Nanobody design against an actinomycete acyl carrier protein

The starting design was a 120-residue nanobody (VHH), modelled against a helical face and neighbouring loop of an acyl carrier protein from Actinomycetes. All structures and outcomes described here were computed, with effects on binding inferred from predicted complexes rather than measured.

Target sequence: MPESTTGLRERVTGIISDQFDVPSERIRPEATFADLDLDSLALIELAAVLEEELDVQVTDQSVTMNDTLGKVLELLEAKGAAS

Starting nanobody sequence: QVQLQESGGGSVQAGGSLRLSCVASGSTFRPNIMDWYRQAPGKQRELVAGISSSGFSAYGDFVKGRFTISRDNAKNTVYLQMDSLKPEDTAVYYCAARFRVGRGRFVPYWGHGTQVTVSS

Computed backbone of the complex, before any changes:
């Protein structure tokens, strides 16, 4: 269970690697989802997995393939502090 | 048994707007994802937009900000607001409700589709 920013990042990276078959060495904050070969369908699926696995709420957010993983991590960290 | 009913389709002039609705019923569980897909004659079905239960959304590249997906979890209803419609948007629009079955896998249930026709 993530208890800090580092723990959350590691868990998200693991989900992307293990459940979406992205090599972990390619999963970096500056990478876009397009860089990771994740299309719009995969992004929606990733969001649903993160909501259930991490018990987080990513409400009122829209993310595209051109957004970076780092942007998403920042959004999740901000929501985690509020939850 | 999960049932999906789309509504709001119809004919409109280019530049016009339509709002699609889709109600999911017959499940005690809230769908993890609700989506809109479309299919024009002779083409493959393509993702228009999807939204998670918490409101996280994504769009197909062709949307370019013209459509907005939203969701009312209390009513198990998903909406698609379509603005600045073009003749190229003419298609049957299908609603899907997807339920997670483990890891990154989901099982979809499909609606019957609603026709959208955009005249030039």
């Amino acid at each position: 269970m993530p208890e800090s920013t580092t723990g959350l990042r590691e868990r998200v990276t693991g989900i992307i690697s293990d459940q979406f078959d992205v090599p972990s060495e390619r999963i970096r904050p500056e990478a876009t989802f397009a860089d990771l070969d994740l299309d719009s369908l995969a992004l929606i699926e990733l969001a649903a997995v993160l909501e259930e696995e991490l018990d987080v709420q990513v409400t009122d957010q829209s993310v595209t393939m051109n957004d970076t993983l780092g942007k998403v991590l920042e959004l999740l960290e901000a929501k985690g502090a509020a939850s | 048994q999960v049932q999906l009913q789309e509504s709001g389709g119809g004919s409109v002039q280019a530049g016009g707007s339509l709002r699609l609705s889709c109600v999911a019923s017959g499940s005690t569980f809230r769908p993890n994802i609700m989506d809109w897909y479309r299919q024009a004659p002779g083409k493959q079905r393509e993702l228009v937009a999807g939204i998670s239960s918490s409101g996280f959304s994504a769009y197909g590249d062709f949307v370019k900000g013209r459509f907005t997906i939203s969701r009312d979890n209390a009513k198990n209803t998903v909406y698609l607001q379509m603005d600045s419609l073009k003749p190229e948007d003419t298609a049957v629009y299908y609603c899907a409700a997807r339920f997670r079955v483990g890891r990154g896998r989901f099982v979809p249930y499909w609606g019957h589709g609603t026709q959208v026709t955009v005249s030039s």

Residues are numbered sequentially along each chain, not by an antibody convention. The binder's I33 in CDR1, L47 in the framework, A58 in CDR2 and F106 in CDR3 covered a target helix around L41, I44, E45, A48 and V49. In CDR2, S52, S53 and S54 hydrogen-bonded to the target's E51, F56 lay against A47, V58 and V63, and the backbone of S57 paired with that of Q61 and V63. In CDR3, R98 formed a salt bridge with the target's E45, R100 did so with E52 and E53, and R103 and G104 met Q19. Each variant was made from the best design so far, the incumbent, and compared with it.

Variant 1. The changes I to L at position 33 and F to L at position 56 lowered predicted affinity. In CDR1, L33 touched the same target residues as the isoleucine had: I44, E45 and A48. In CDR2, L56 kept the target's A47 and V63 but lost V58. Poorer filling of that hydrophobic patch may have been the cost, although the two changes were not separated. The starting design remained the incumbent.

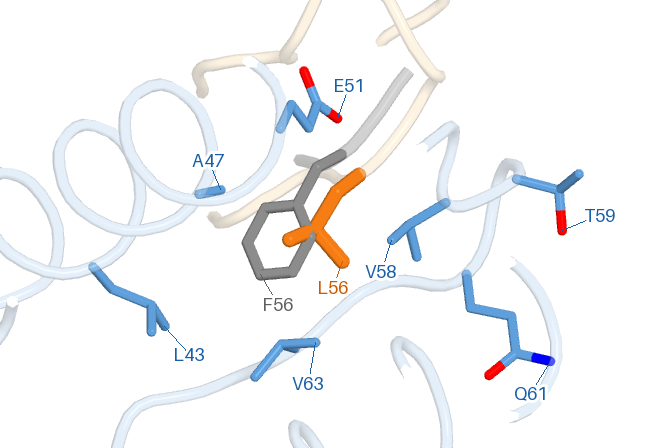
F to L at position 56 near the target's A47, V58 and V63, with the old side chain in gray, the new one in orange and target residues in blue. Throughout, dashed lines are the polar contacts of just the one model drawn; a bond that most other predictions lack is treated as absent in the text.

Variant 2. With S to N at position 53, predicted affinity was about the same. The CDR2 serine had hydrogen-bonded to the target's E51, whereas the asparagine only grazed it. That bond therefore appeared dispensable, perhaps because the binder's S52 and S54 also engaged the carboxylate. The change was not kept.

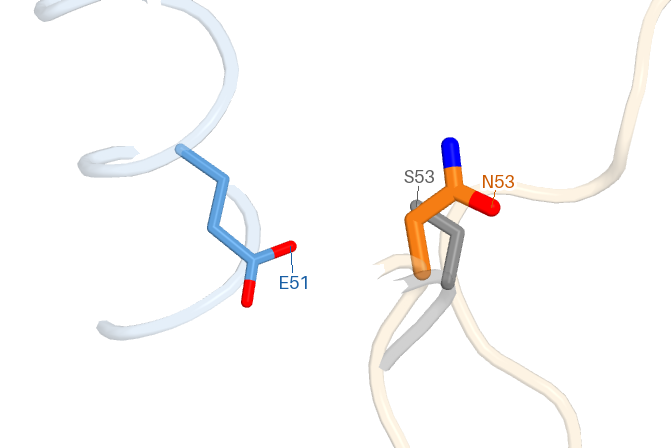
S to N at position 53, beside the target's E51.

Variant 3. Predicted affinity was far lower after G to T at position 50 and Y to W at position 59, both in CDR2. G50 had lain at the margin of the target's I44, and the backbone of Y59 had bonded to S40. The variant could not be placed reliably on the target, leaving no new contacts to interpret. Both changes added bulk, so crowding was a possible cause, and the pair was discarded.

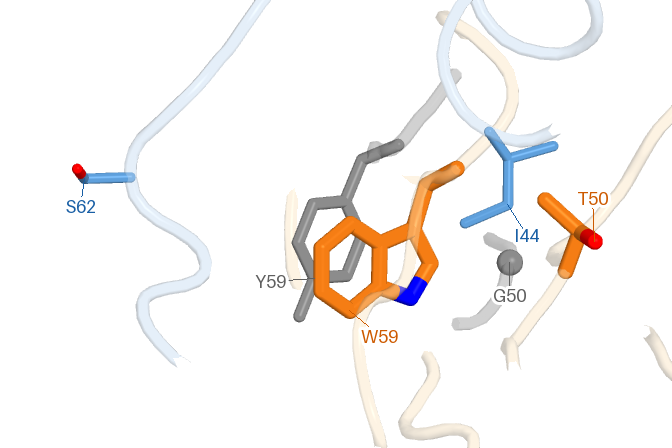
G to T at position 50 and Y to W at position 59, with the target's I44 and S62.

Variant 4. Combining S to Q at position 52 with R to Y at position 103 gave lower predicted affinity. Q52 in CDR2 kept the hydrogen bond to the target's E51, touched A47 and A48, and bonded to the A48 backbone. In CDR3, Y103 lay against V49 and E53, where the arginine had met Q19. The binder gained contacts with the target's V63 and N66, but its I33 lost A48 and its R100 lost Q19 and V49. The new contacts seemingly came at the expense of more useful ones, and the incumbent stayed.

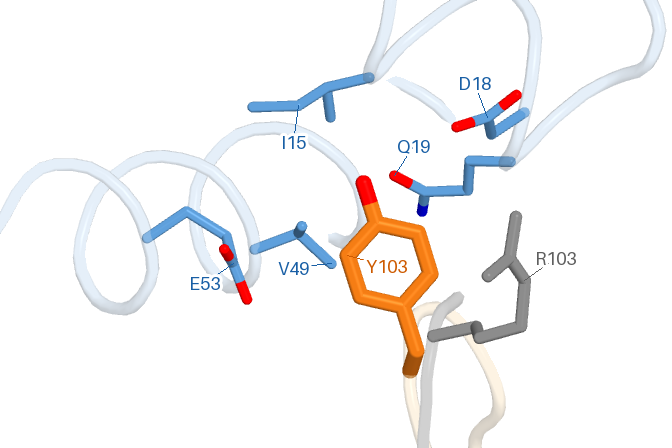
R to Y at position 103, among the target's D18, Q19, V49 and E53.

Variant 5. A single change, I to E at position 33, made predicted affinity much lower. The isoleucine had rested on the target's I44, E45 and A48, and with glutamate there was no trustworthy model of the complex. The likely explanation was that a carboxylate is costly to bury against nonpolar side chains, especially beside the target's own negative E45. I33 was retained.

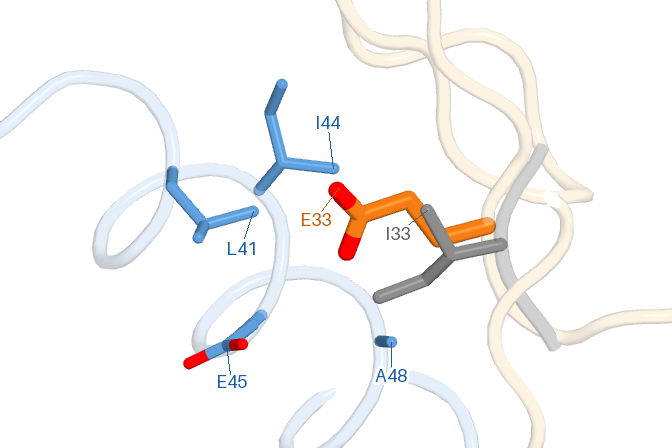
I to E at position 33, facing the target's L41, I44, E45 and A48.

Variant 6. The pair I to V at position 51 and Y to W at position 59 left predicted affinity essentially unchanged. V51 in CDR2 only skimmed the target's I44, as the isoleucine had. W59 preserved the bond to S40, which used the binder's backbone and needed no particular side chain, although the binder's S57 lost its pairing with V63. Since tryptophan was tolerated here, threonine at position 50 became the likelier source of trouble in variant 3. Neither change was carried forward.

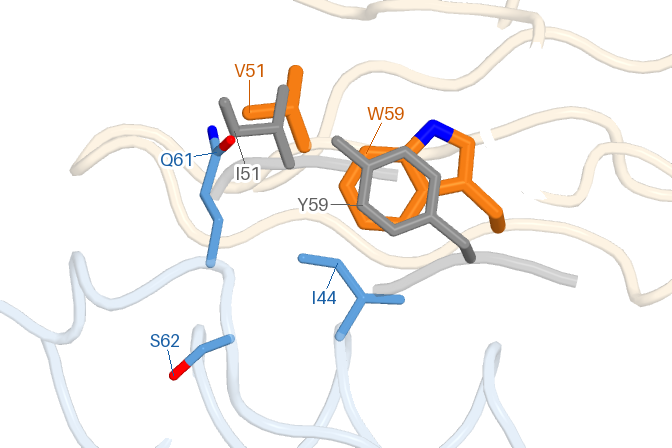
I to V at position 51 and Y to W at position 59, with the target's I44, Q61 and S62.

Variant 7. Changing G to D at position 55 and R to I at position 98 resulted in lower predicted affinity. Like the glycine, D55 in CDR2 had only slight contact with the target loop, but it brought negative charge near D60. In CDR3, I98 gave up the salt bridge with the target's E45 and found no lasting partner. The binder's S57 also lost its backbone bond to V63. Either change could have hurt the charge match with this acidic surface, and both were dropped.

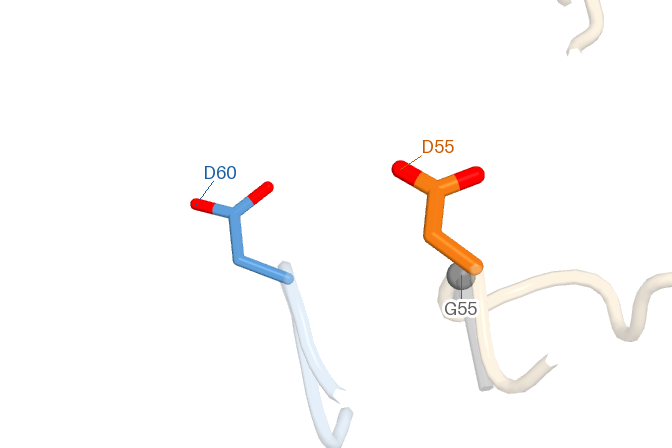
G to D at position 55, near the target's D60.

Variant 8. Predicted affinity fell with F to Q at position 56 and A to S at position 58. Q56 touched the target's A47, S62 and V63 and bonded to the V63 backbone, but lost V58. S58 kept the alanine's contact with I44 and added a hydrogen bond to S40. Meanwhile, the binder's S54 and S57 lost their bonds to the backbone of V58 and V63, respectively. The new polar contacts apparently did not repay the loss of nonpolar packing and the looser hold on the loop, so the incumbent stood.

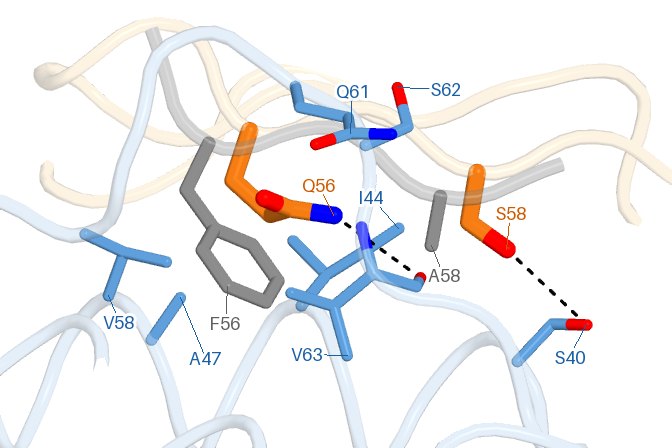
F to Q at position 56 and A to S at position 58, with the target's S40, I44, A47, V58 and V63.

Variant 9. The changes I to V at position 51 and F to K at position 56 also lowered predicted affinity. The binding position was too uncertain for the new contacts to be read. Because V51 had been tolerated in variant 6, suspicion fell on the lysine, which put a charged group where phenylalanine had covered the target's nonpolar A47, V58 and V63. The variant was set aside.

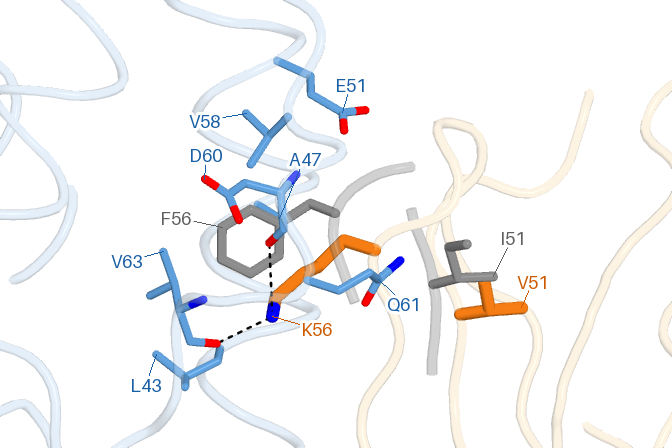
F to K at position 56 and I to V at position 51, with target residues including A47, E51, V58 and V63.

Variant 10. With S to T at position 52 and G to N at position 104, predicted affinity was higher. T52 kept the hydrogen bond to the target's E51 and also fitted against A47 and A48, plausibly through its extra methyl group. N104 in CDR3 retained the glycine's backbone bond to Q19, added a bond to the Q19 backbone, and lay against Q19 and F20. The binder's R103 gained a salt bridge with D18 and its R100 settled against E53, while S54 lost its bond to V58. Both changes extended existing contacts, so neither could take sole credit. This variant became the incumbent.

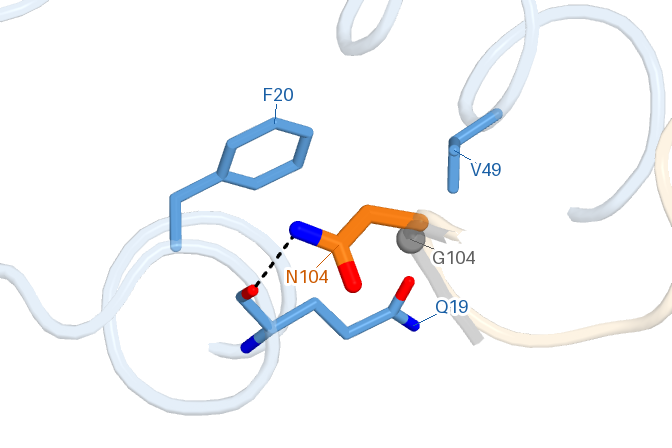
G to N at position 104, with the target's Q19, F20 and V49.

Variant 11. Pairing I to L at position 33 with T to D at position 52 drove predicted affinity far lower. No dependable arrangement of the complex emerged. Aspartate replaced a hydrogen-bond donor to the target's E51 with a like charge, which made repulsion a reasonable inference. L33 had kept its contacts with I44, E45 and A48 in variant 1, but a contribution from it could not be excluded. Both changes were rejected.

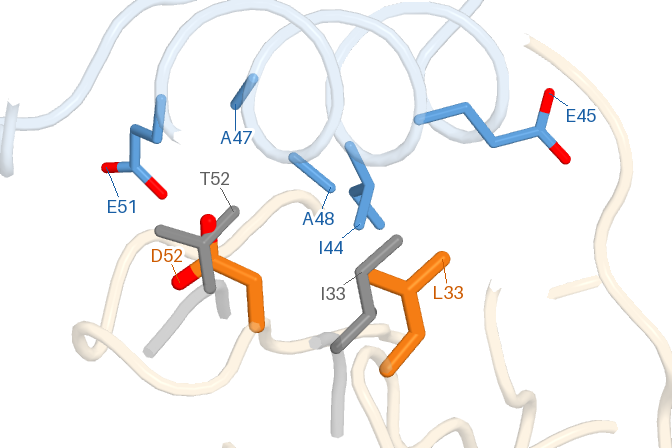
T to D at position 52 and I to L at position 33, along the target's I44, E45, A47, A48 and E51.

Variant 12. Predicted affinity was lower for S to D at position 53 together with N to D at position 104. S53 only brushed the target's E51 in this incumbent, and D53 placed a negative charge close to it. D104 still touched Q19 but lost its hydrogen bonds and the F20 contact, consistent with aspartate lacking asparagine's side-chain donor. The binder's R103 also lost its hold on Q19 and the D18 backbone. The incumbent was kept.

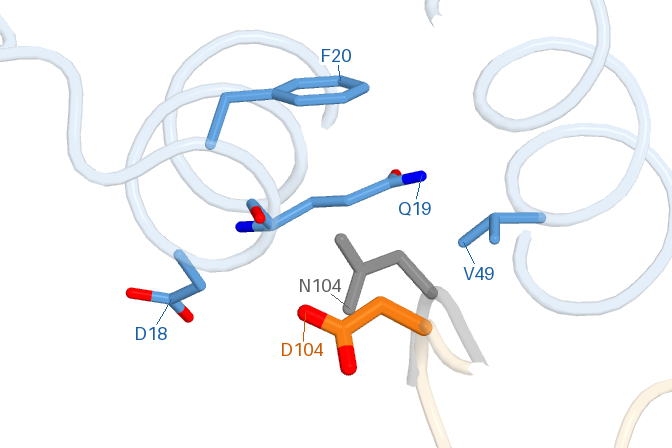
N to D at position 104, with the target's D18, Q19, F20 and V49.

Variant 13. The changes N to T at position 32 and R to K at position 103 reduced predicted affinity. Position 32 in CDR1 remained peripheral to the target's A48 and E52. K103 kept the positive charge but lost arginine's salt bridge and backbone bond with D18, as well as its contact with Q19. The neighbouring N104 lost the target's F20 and the Q19 backbone. This suggested that the reach and hydrogen bonding of arginine mattered beyond its charge. Neither change was adopted.

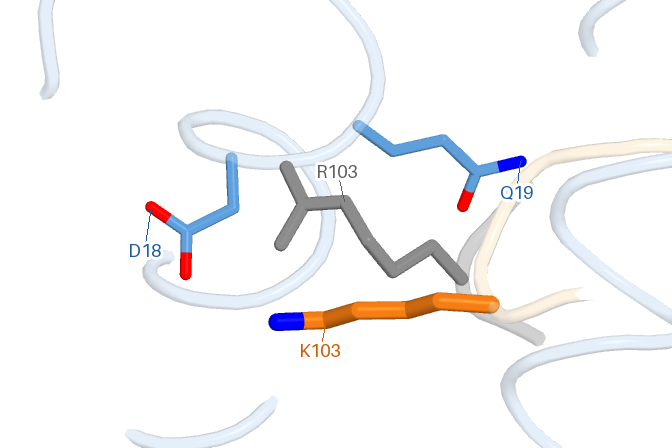
R to K at position 103, beside the target's D18 and Q19.

Variant 14. Predicted affinity rose with F to V at position 56 and S to Y at position 57. V56 gave up the target's L43 and I44, which F56 had reached in this incumbent, but kept A47, V58 and V63. S57 had by now only marginal contact with the loop, whereas Y57 lay along D60, Q61 and S62 and restored backbone pairing with Q61 and V63. The binder's G55 paired with the D60 backbone, and S54 regained its bond to V58. A compact hydrophobe beside a broad aromatic ring may have seated CDR2 more closely, and the pair entered the incumbent together.

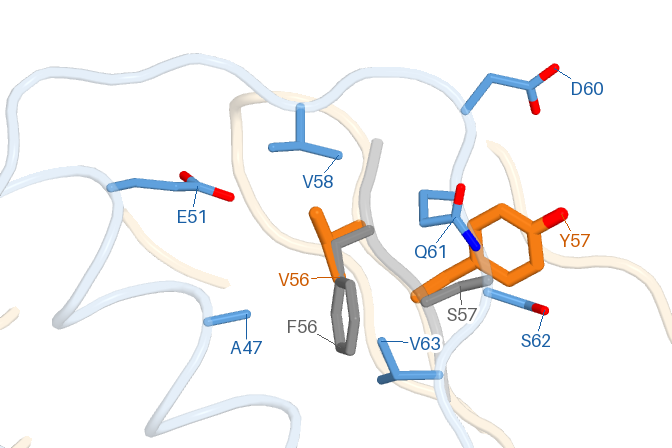
F to V at position 56 and S to Y at position 57, with the target's A47, V58, D60, Q61, S62 and V63.

Variant 15. On its own, S to Y at position 53 gave higher predicted affinity. Serine and tyrosine alike made only glancing contact with the target's E51, so the contacts did not explain the gain. The tyrosine was carried forward in the new incumbent.

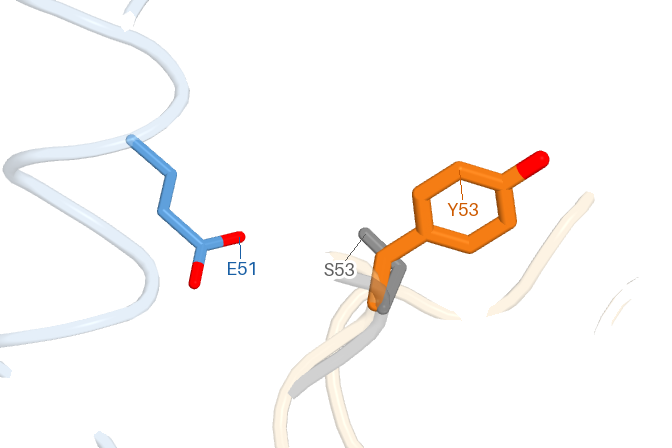
S to Y at position 53, near the target's E51.

Variant 16. Making S to T at position 54 and R to K at position 98 lowered predicted affinity. T54 kept a hydrogen bond to the target's E51 and its contact with Q57, but lost the bond from its own backbone to E51 and the one to V58. K98 approached E45 without forming arginine's salt bridge. The binder's N32 and N104 gained bonds to E52 and D18, respectively, while R103 lost contacts with D18 and Q19. Both changes were conservative, yet each seemed to disturb a precise polar fit, and the incumbent held.

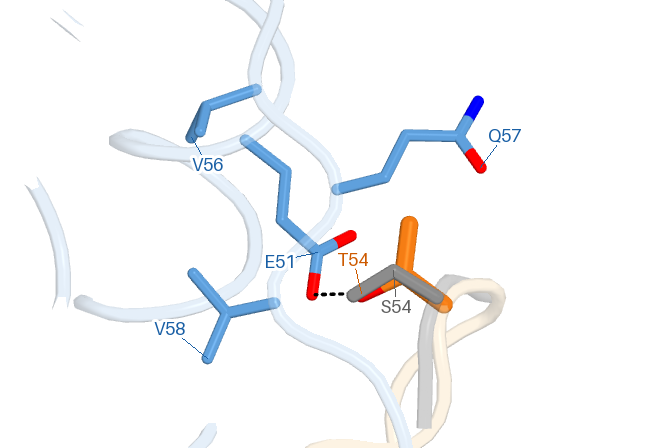
S to T at position 54, with the target's E51, V56, Q57 and V58.

Variant 17. With N to Q at position 32 and R to K at position 100, predicted affinity was lower. Q32 stayed at the fringe, near the target's E52. K100 preserved the salt bridges with E52 and E53 but lost arginine's hydrogen bond to Q19 and its contact with V49. The binder's R103 and N104 also loosened around D18 and Q19. Arginine had probably helped tie the two target segments to CDR3 in a way that charge alone could not. These changes were not kept.

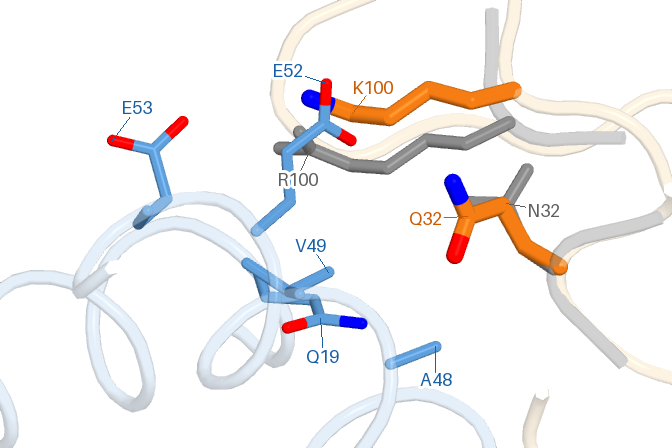
R to K at position 100 and N to Q at position 32, with the target's Q19, A48, V49, E52 and E53.

The best design overall was variant 15, which differed from the start in carrying T52, Y53, V56, Y57 and N104. Its predicted affinity was far higher than that of the starting design, and its interface was modelled with confidence.

Final nanobody sequence: QVQLQESGGGSVQAGGSLRLSCVASGSTFRPNIMDWYRQAPGKQRELVAGITYSGVYAYGDFVKGRFTISRDNAKNTVYLQMDSLKPEDTAVYYCAARFRVGRNRFVPYWGHGTQVTVSS

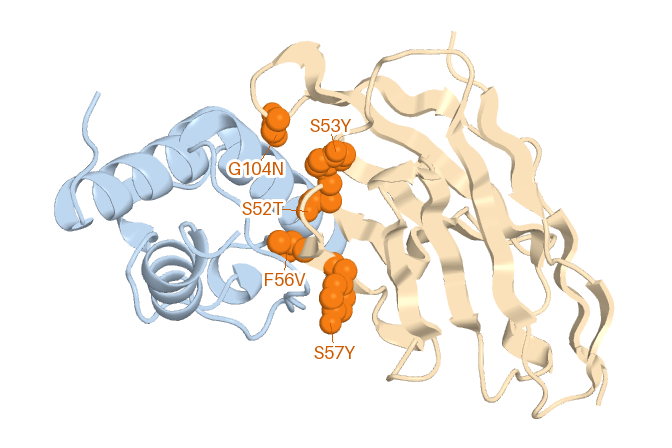
The whole final complex, with the target in pale blue, the binder in pale orange and the side chains that differ from the start as orange spheres.

The predictions favored a nonpolar centre on the binder, with I33 over the target's I44 and A48, and a hydrophobe at position 56 that reached V58 as well as A47 and V63. Valine served there alongside Y57, which lay along the target loop and paired with its backbone. The binder's L47 and F106 also covered the helix but were never varied. The target's E51 was best met by small hydroxyl side chains, T52 and S54, with Y53 favored nearby for reasons that remained unclear.

In CDR3, the predictions favored arginine at positions 98, 100 and 103, facing the target's E45, E52 and E53, and D18, respectively, together with a neutral amide at position 104 against Q19 and F20. They disfavored variants with lysine in place of those arginines, a polar or charged residue at position 56, or threonine at position 50, although these changes were only tested in pairs. Most consistently, they argued against adding negative charge opposite this acidic surface: every variant that introduced aspartate or glutamate had lower predicted affinity.